# A nanobody against bacterial IF-1

The target is translation initiation factor IF-1, a small bacterial protein that helps the ribosome begin protein synthesis.

Target sequence: MTEHELRTAKVVKNLPNQLFELELGGGKRVKAHLADEMKLKFTRLLPGEEVKVEISPYDPGRGRIISRL

Starting nanobody, numbered sequentially rather than by an antibody scheme: QVQLVESVGGLVQPGDSLRLSCAASGPTSSIIATAWFRQVPGKEREFVSHITRGGSTYYADSVEGRFTISRDSAKRTVYLQMNTLAPEDTAAYYCAAVSGLLFYRIDEDEVDSWGQGTLVTVSS

A model of the two together, with the target as the first chain:
């Protein structure tokens, strides 16, 4: 049984409330916030950057950005 | 407002087992997962395990194989069975409820309700 879903995604743009719009493979869009570790580093992401994102198992339209690639 | 009450922890020896419980009250139908966290003094609170409303479980690597999370829905209670305890498991253990957004490893700011915590000490 798969325990988690980690995807590579590209940052499309910043959204209000510290969210980012990301594009997954296949053109799907998700909204994501930074994981705590990235927030502690004051991470800034620019459009076009690639990130590793964990997709919520209960809300496939939402993710959590784990790292910059 | 969901309220979470952990059982009394304890002082045990290395190799011992201990079971913690977390009883939930209030609007518990909003809970989509219940989790355990722990905190060693001076360190950040770390994720231990969670169980979803549907019964799926997830564990931090440091406890997988030794700890088991389970639920008794009739009693609105979640348990953490801790086996093969070691001194590094000494910590305050907190029950946590998630109602909105759930990931496999849960960050603190994703938790909607916390218990008061209970101390587990594993001596040498």
């Amino acid at each position: 049984m798969t325990e988690h879903e980690l995807r590579t995604a590209k940052v499309v743009k910043n959204l209000p409330n510290q969210l980012f719009e990301l594009e997954l493979g296949g053109g799907k869009r998700v909204k994501a916030h930074l994981a705590d570790e990235m927030k502690l580093k004051f991470t800034r992401l620019l459009p076009g950057e690639e990130v590793k994102v964990e997709i919520s198992p209960y809300d496939p339209g939402r993710g959590r950005i784990i790292s910059r690639l | 407002q969901v309220q979470l009450v952990e059982s009394v922890g304890g002082l045990v020896q290395p190799g011992d087992s201990l079971r913690l419980s977390c009883a939930a009250s209030g609007p518990t139908s909003s809970i989509i997962a219940t989790a355990w966290f722990r905190q060693v003094p001076g360190k950040e609170r770390e994720f231990v395990s969670h169980i979803t409303r549907g019964g799926s479980t997830y564990y931090a690597d440091s406890v997988e194989g030794r700890f088991t999370i389970s639920r008794d829905s009739a009693k609105r209670t979640v348990y953490l069975q801790m086996n093969t305890l070691a001194p590094e498991d000494t910590a305050a253990y907190y029950c946590a409820a998630v109602s909105g957004l759930l990931f496999y490893r849960i960050d603190e700011d994703e938790v909607d309700s916390w218990g008061q915590g209970t101390l587990v000490t594993v001596s040498s």

The site on the target spans strand residues H33, E54, I55 and R62 to R64, helix residues D36 and K39, the S56 to D59 loop, and the N-terminus. The binder meets it mainly through CDR3. All structures here are computed, so every effect on binding is a prediction, not a measurement.

Each variant is compared with its parent, the best design so far. Changes always refer to the binder.

## CDR3 across the site

Q: Is binding predicted to be tighter or looser after S30G+L102P?

A: Looser, and the model finds no reliable placement. In CDR3, L102 rests against target Y58 and hydrogen-bonds through its backbone to target S56. Proline lacks an amide hydrogen and restricts the backbone, which may disrupt this arrangement. S30, in CDR1, has no lasting contact, but its part cannot be separated.

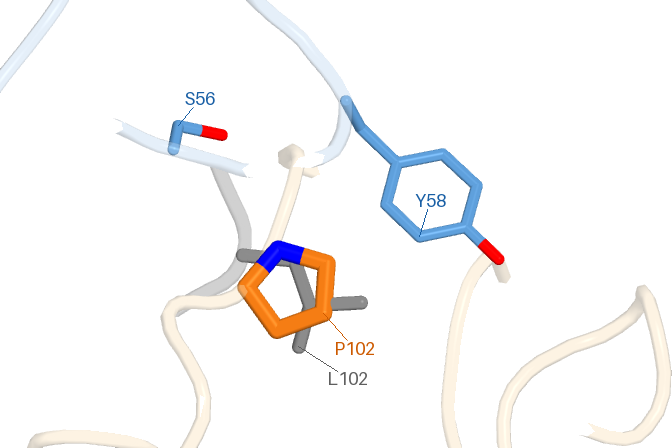
L102P laid onto the parent's pose near target S56 and Y58, with the old side chain gray, the new one orange and target residues blue. Here and below, any dashes link polar atoms that lie close in one sampled model; the discussion ignores those that don't recur across predictions.

Q: Were the binder to carry Y104Q+D109E, how would it be expected to fare?

A: Likely worse than the parent, with its position uncertain. Y104 lies against target E3, H4 and P57 and hydrogen-bonds to the E3 backbone. D109 forms a salt bridge with target K39 but sits near the negative D36. Glutamine gives up the ring and glutamate extends the charge; either could be responsible.

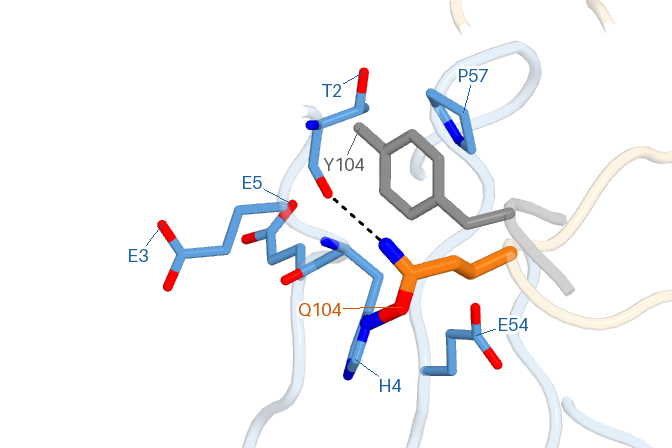
Y104Q beside target E3, H4 and P57.

Q: Is the L102S+E110R variant a weaker or stronger predicted partner for the target?

A: Weaker, it appears, and it does not dock convincingly. E110 hydrogen-bonds to target H33 and pairs with R64, so arginine would set one positive charge against another. Serine also removes leucine's nonpolar bulk beside target Y58. Both are plausible costs.

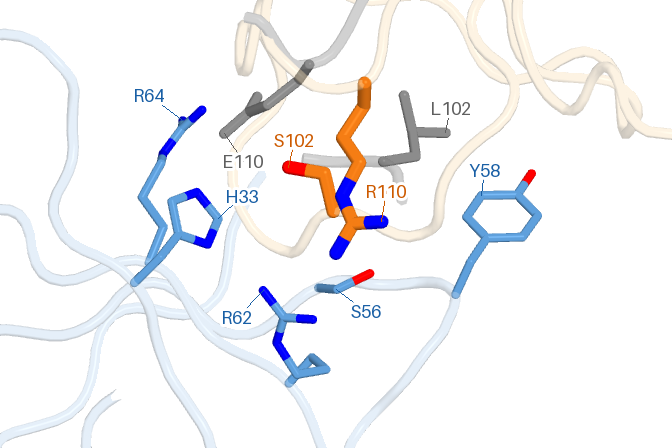
L102S+E110R laid onto the parent's pose near target H33, S56, Y58 and R64.

Q: Tighter or looser predicted binding after F103Y+R105S?

A: Looser, with no dependable pose. F103 nestles among target H33, E54, I55, S56, G63 and R64, where an added hydroxyl may lack room or a partner. R105 bonds to target R64 through its backbone, which serine could also do, though losing the long side chain may still matter.

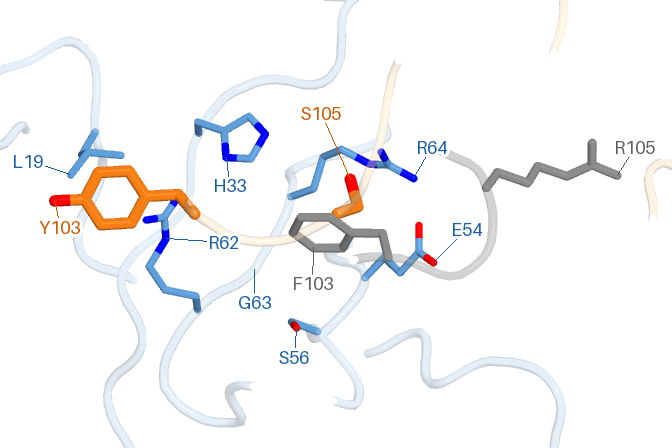
F103Y+R105S laid onto the parent's pose near target H33, E54, S56 and R64.

Q: How would a binder carrying L102A be expected to fare?

A: Likely worse than the parent, and it cannot be placed with confidence. Alanine can make the same backbone bond to target S56, so this single change suggests that leucine's side chain, which covers target Y58, contributes in its own right.

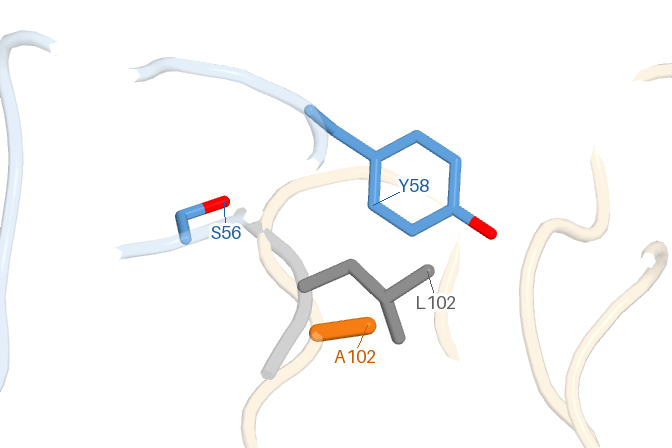
L102A beside target S56 and Y58.

Q: Is the D109S variant a weaker or stronger predicted partner?

A: Much stronger, it appears. The salt bridge to target K39 goes, but so does the like charge beside D36. Serine hydrogen-bonds to both residues and adds a backbone bond to D36, as does the binder's neighboring E108. Removing the repulsion probably lets the loop settle against the helix. D109S is carried forward.

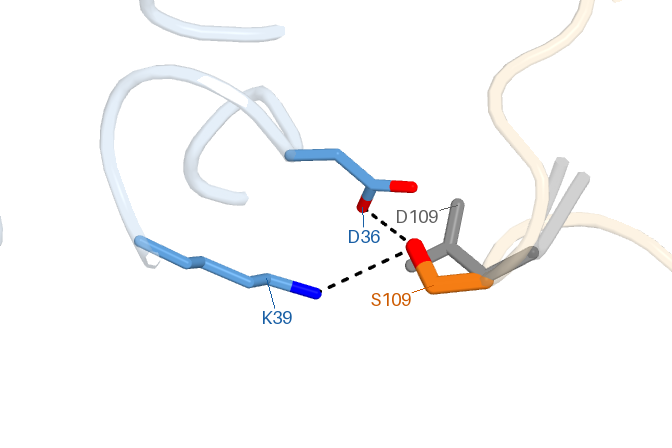
D109S beside target D36 and K39.

## CDR2 and the nonpolar stretch of CDR3

Q: Does the model predict tighter or looser binding after Y58D+F103W?

A: Far looser, without a credible placement. The binder's own Y58, in CDR2, leans on target T2 in this parent, and aspartate replaces its ring with a charge. Tryptophan may be too large for the space F103 fills against the target's strands. Neither effect is isolated.

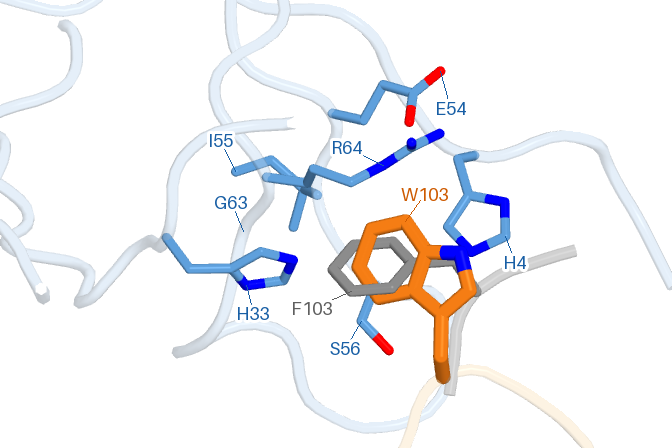
F103W among target H33, E54, I55, S56, G63 and R64.

Q: Were the binder to carry L101D+L102F, what would be expected?

A: It would likely fare much worse than the parent, and its pose is unresolved. L101 lies along target R62. Aspartate might pair with that arginine, but it sacrifices nonpolar surface and brings a charge toward target D59. Phenylalanine at 102 may also fit less well than the flexible leucine.

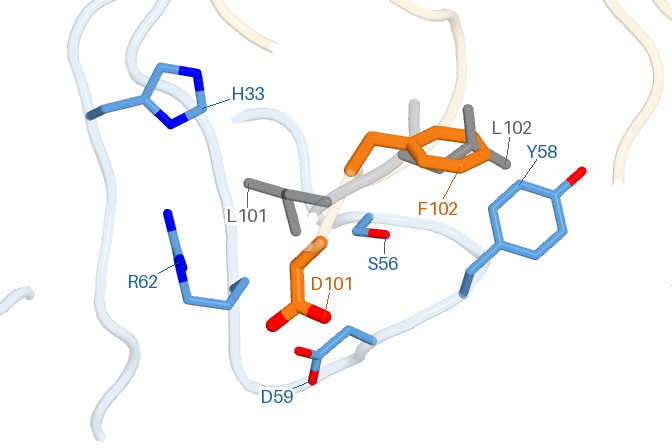
L101D+L102F laid onto the parent's pose near target Y58, D59 and R62.

Q: Is the T52V variant a weaker or stronger predicted partner?

A: Weaker, it appears. Valine keeps threonine's shape and its contact from CDR2 to target Y58, but lacks the hydroxyl. Elsewhere, binder Y104 loses touch with target P57. The hydroxyl may help position the loops, though the contacts do not establish this.

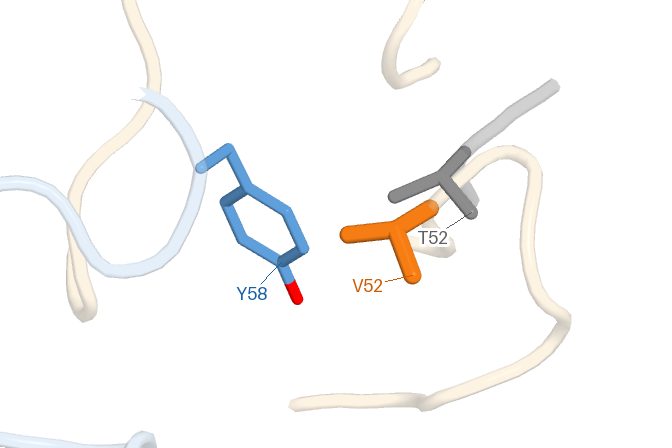
T52V beside target Y58.

Q: Tighter or looser predicted binding after T52I+R105K?

A: Looser. Isoleucine only grazes target Y58 despite being larger than threonine, while lysine keeps the positive charge and the backbone bond to target R64. The visible loss is at 52, in keeping with the valine result, but lysine may share the cost.

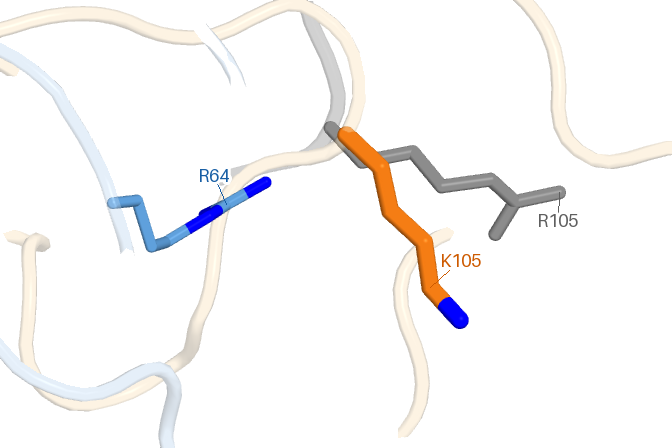
R105K beside target R64.

Q: How would a binder carrying T52D+F103Y be expected to fare?

A: Likely far worse than the parent, with no trustworthy pose. Aspartate puts a charge where threonine meets the ring of target Y58, and tyrosine again adds a hydroxyl to the closely surrounded F103 ring. Tyrosine has now featured in two setbacks, though never alone.

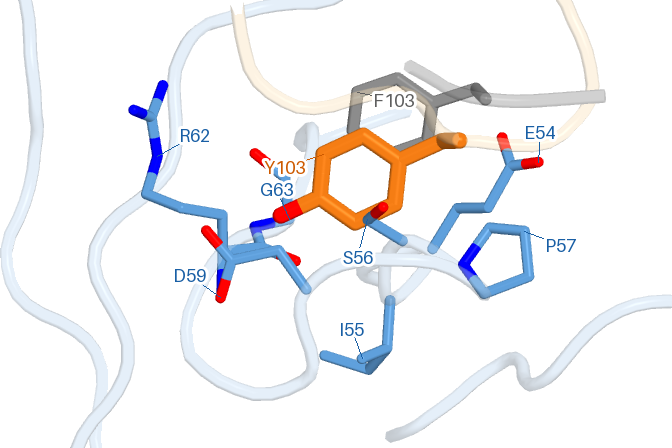
F103Y laid onto the parent's pose near target E54, I55, S56 and G63.

## Around target D36 and R64

Q: Is the D107T variant a weaker or stronger predicted partner?

A: Much weaker, it appears, and docking becomes uncertain. In CDR3, D107 forms a salt bridge with target R64, hydrogen-bonds to the backbone of target D36 and lies against both. Like the former D109, it is an acid near D36, but here the carboxylate's interactions seem to outweigh the repulsion.

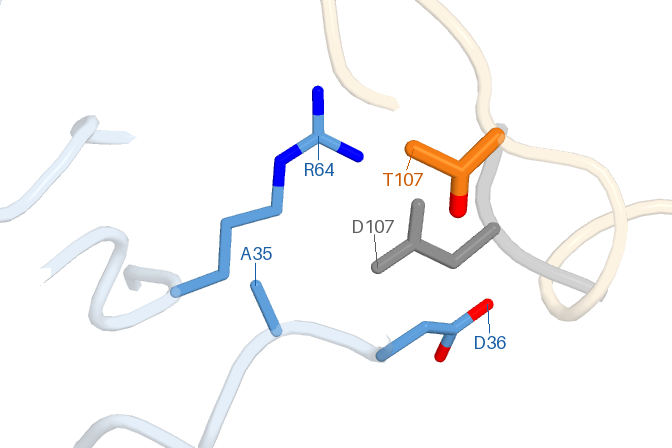
D107T beside target A35, D36 and R64.

Q: Is binding predicted to be tighter or looser after T52S+D107S?

A: Far looser, and no pose is well supported. Serine at 52 keeps the hydroxyl but drops a methyl near target Y58. Serine at 107 cannot form the salt bridge with target R64, a loss that could suffice, judging by D107T.

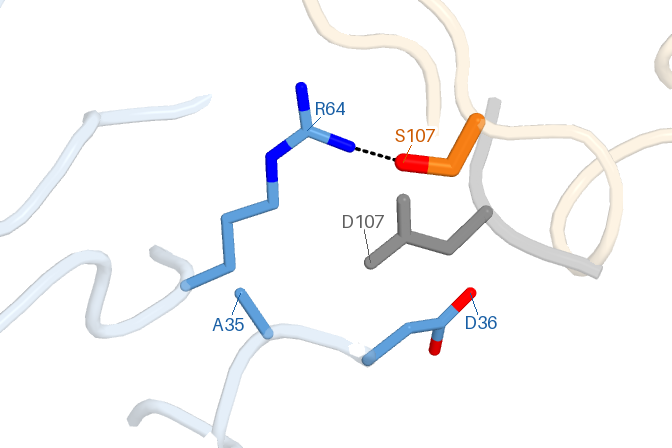
D107S beside target A35, D36 and R64.

Q: Were the binder to carry Y104M+D107Y, what would be expected?

A: It would likely do much worse than the parent, and the model cannot settle on a placement. Methionine replaces a ring that now touches target H4, P57 and Y58. Tyrosine at 107 adds bulk and again removes the charge facing target R64, so little can be concluded about methionine.

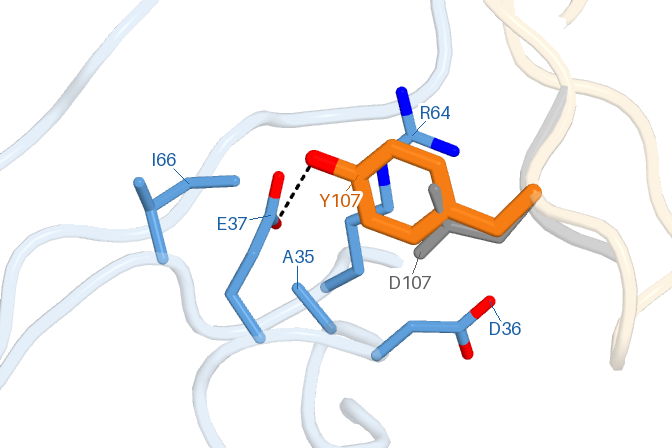
D107Y near target D36, E37, R64 and I66.

## From the target's N-terminus to its helix

Q: Is the Y58A+F103Q variant a weaker or stronger predicted partner?

A: Much weaker, it appears, with no convincing fit. Two rings go at once: binder Y58 beside target T2, and F103 against the target's strands. Polar glutamine is probably a poor substitute for phenylalanine's flat, nonpolar face, though alanine may contribute too.

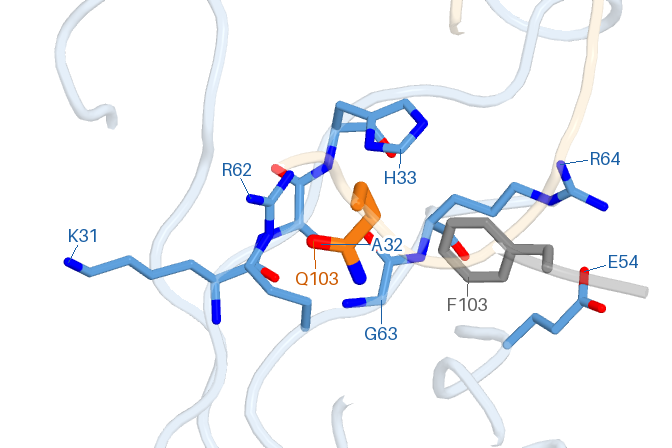
F103Q laid onto the parent's pose near target H33, E54, G63 and R64.

Q: Tighter or looser predicted binding after Y58T+S109D?

A: Far looser, and the binder's position is in doubt. Restoring aspartate reverses the earlier gain, returning a negative charge to where serine bonds with target D36 and K39. Any added cost from losing the Y58 ring beside target T2 is unknown.

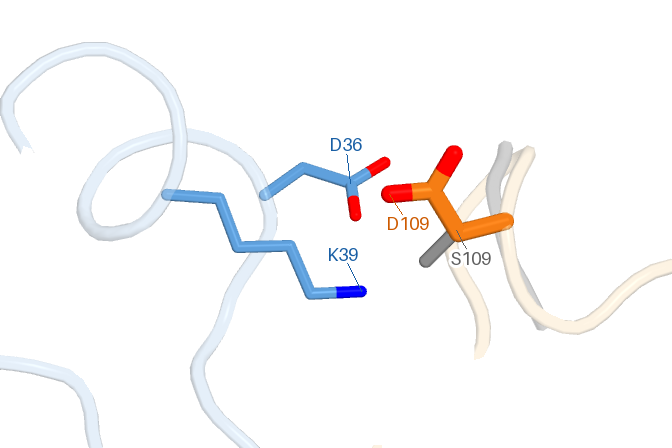
S109D laid onto the parent's pose near target D36 and K39.

Q: How would a binder carrying Y104N+E108A be expected to fare?

A: Likely better than the parent. Asparagine trades tyrosine's packing on target H4, P57 and Y58 for a hydrogen bond to that Y58. Alanine keeps the backbone bond from 108 to target D36 while shedding a negative charge near it. Either could explain the gain, and both are carried forward.

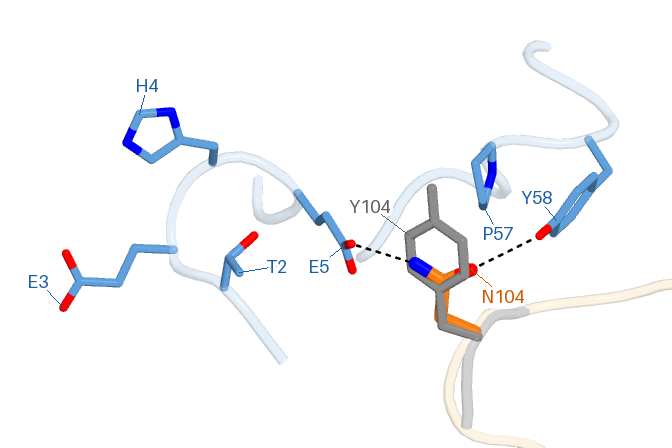
Y104N near target H4, P57 and Y58.

Q: Is the S109H variant a weaker or stronger predicted partner?

A: Much weaker, it appears. Histidine retains the hydrogen bonds to target D36 and presses against it, but loses the bond to K39. A small hydroxyl seems better suited to reaching both residues than a bulky ring.

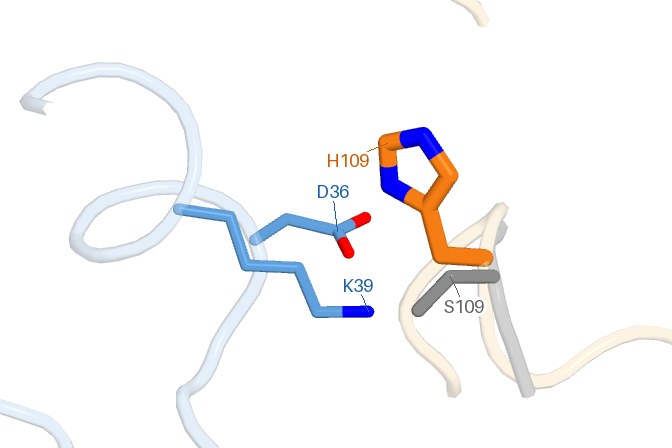
S109H beside target D36 and K39.

## Behind the contact surface

Q: Is binding predicted to be tighter or looser after I32G+G100N?

A: Tighter. Neither 32 in CDR1 nor 100 in CDR3 consistently touches the target, before or after. Yet L101 shifts from target R62 to Y58, L102 moves from target Y58 to S56 and R62, and T52 leaves target Y58. Moving a flexible glycine between loops may reshape them, although neither change can be credited alone. Both are kept.

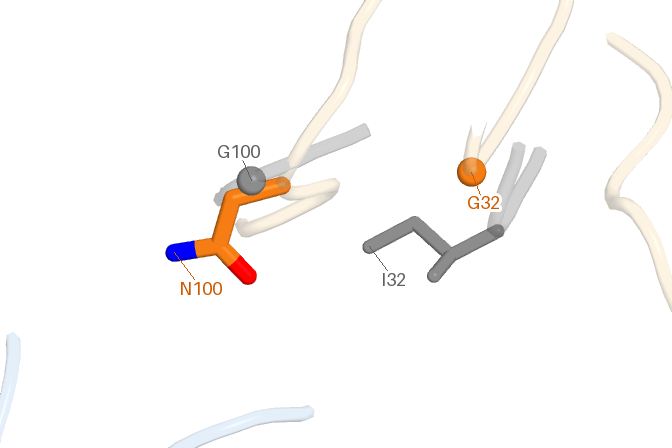
I32G+G100N, with no target residue close enough to be drawn.

## What IF-1 wants from a binder

The best design carries I32G+G100N+Y104N+E108A+D109S. It is predicted to bind far better than the start, with a confidently modeled interface.

Its sequence: QVQLVESVGGLVQPGDSLRLSCAASGPTSSIGATAWFRQVPGKEREFVSHITRGGSTYYADSVEGRFTISRDSAKRTVYLQMNTLAPEDTAAYYCAAVSNLLFNRIDASEVDSWGQGTLVTVSS

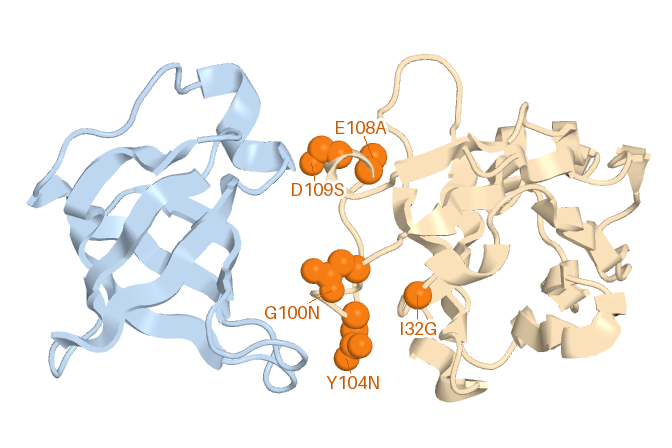
The whole final complex, with the target pale blue, the binder pale orange and side chains that differ from the start as orange spheres.

The predictions favor a nonpolar stretch of CDR3 against the target's strands and adjoining loop: leucine at 101 and 102, and phenylalanine at 103. Single-change evidence supports L102, whereas L101 and F103 were only altered in pairs. Backbone hydrogen bonds from binder 102 to target S56, and from 105 to R64, flank the phenylalanine.

Charge is favored where it meets target R64, through binder D107 and E110, with E110 also bonding to target H33. Between target D36 and K39, the preference is for a small, neutral serine at 109. Asparagine at 104 with alanine at 108 is favored as a pair, as is glycine at 32 with asparagine at 100. Binder T52 and Y58 are best retained, though T52 no longer contacts the target and Y58, now against target E3, was never changed alone.

The predictions argue against removing the acid at 107, putting an acid or bulky ring at 109, or shrinking L102. Less directly, they also discourage replacing F103 or reversing the charge at 110.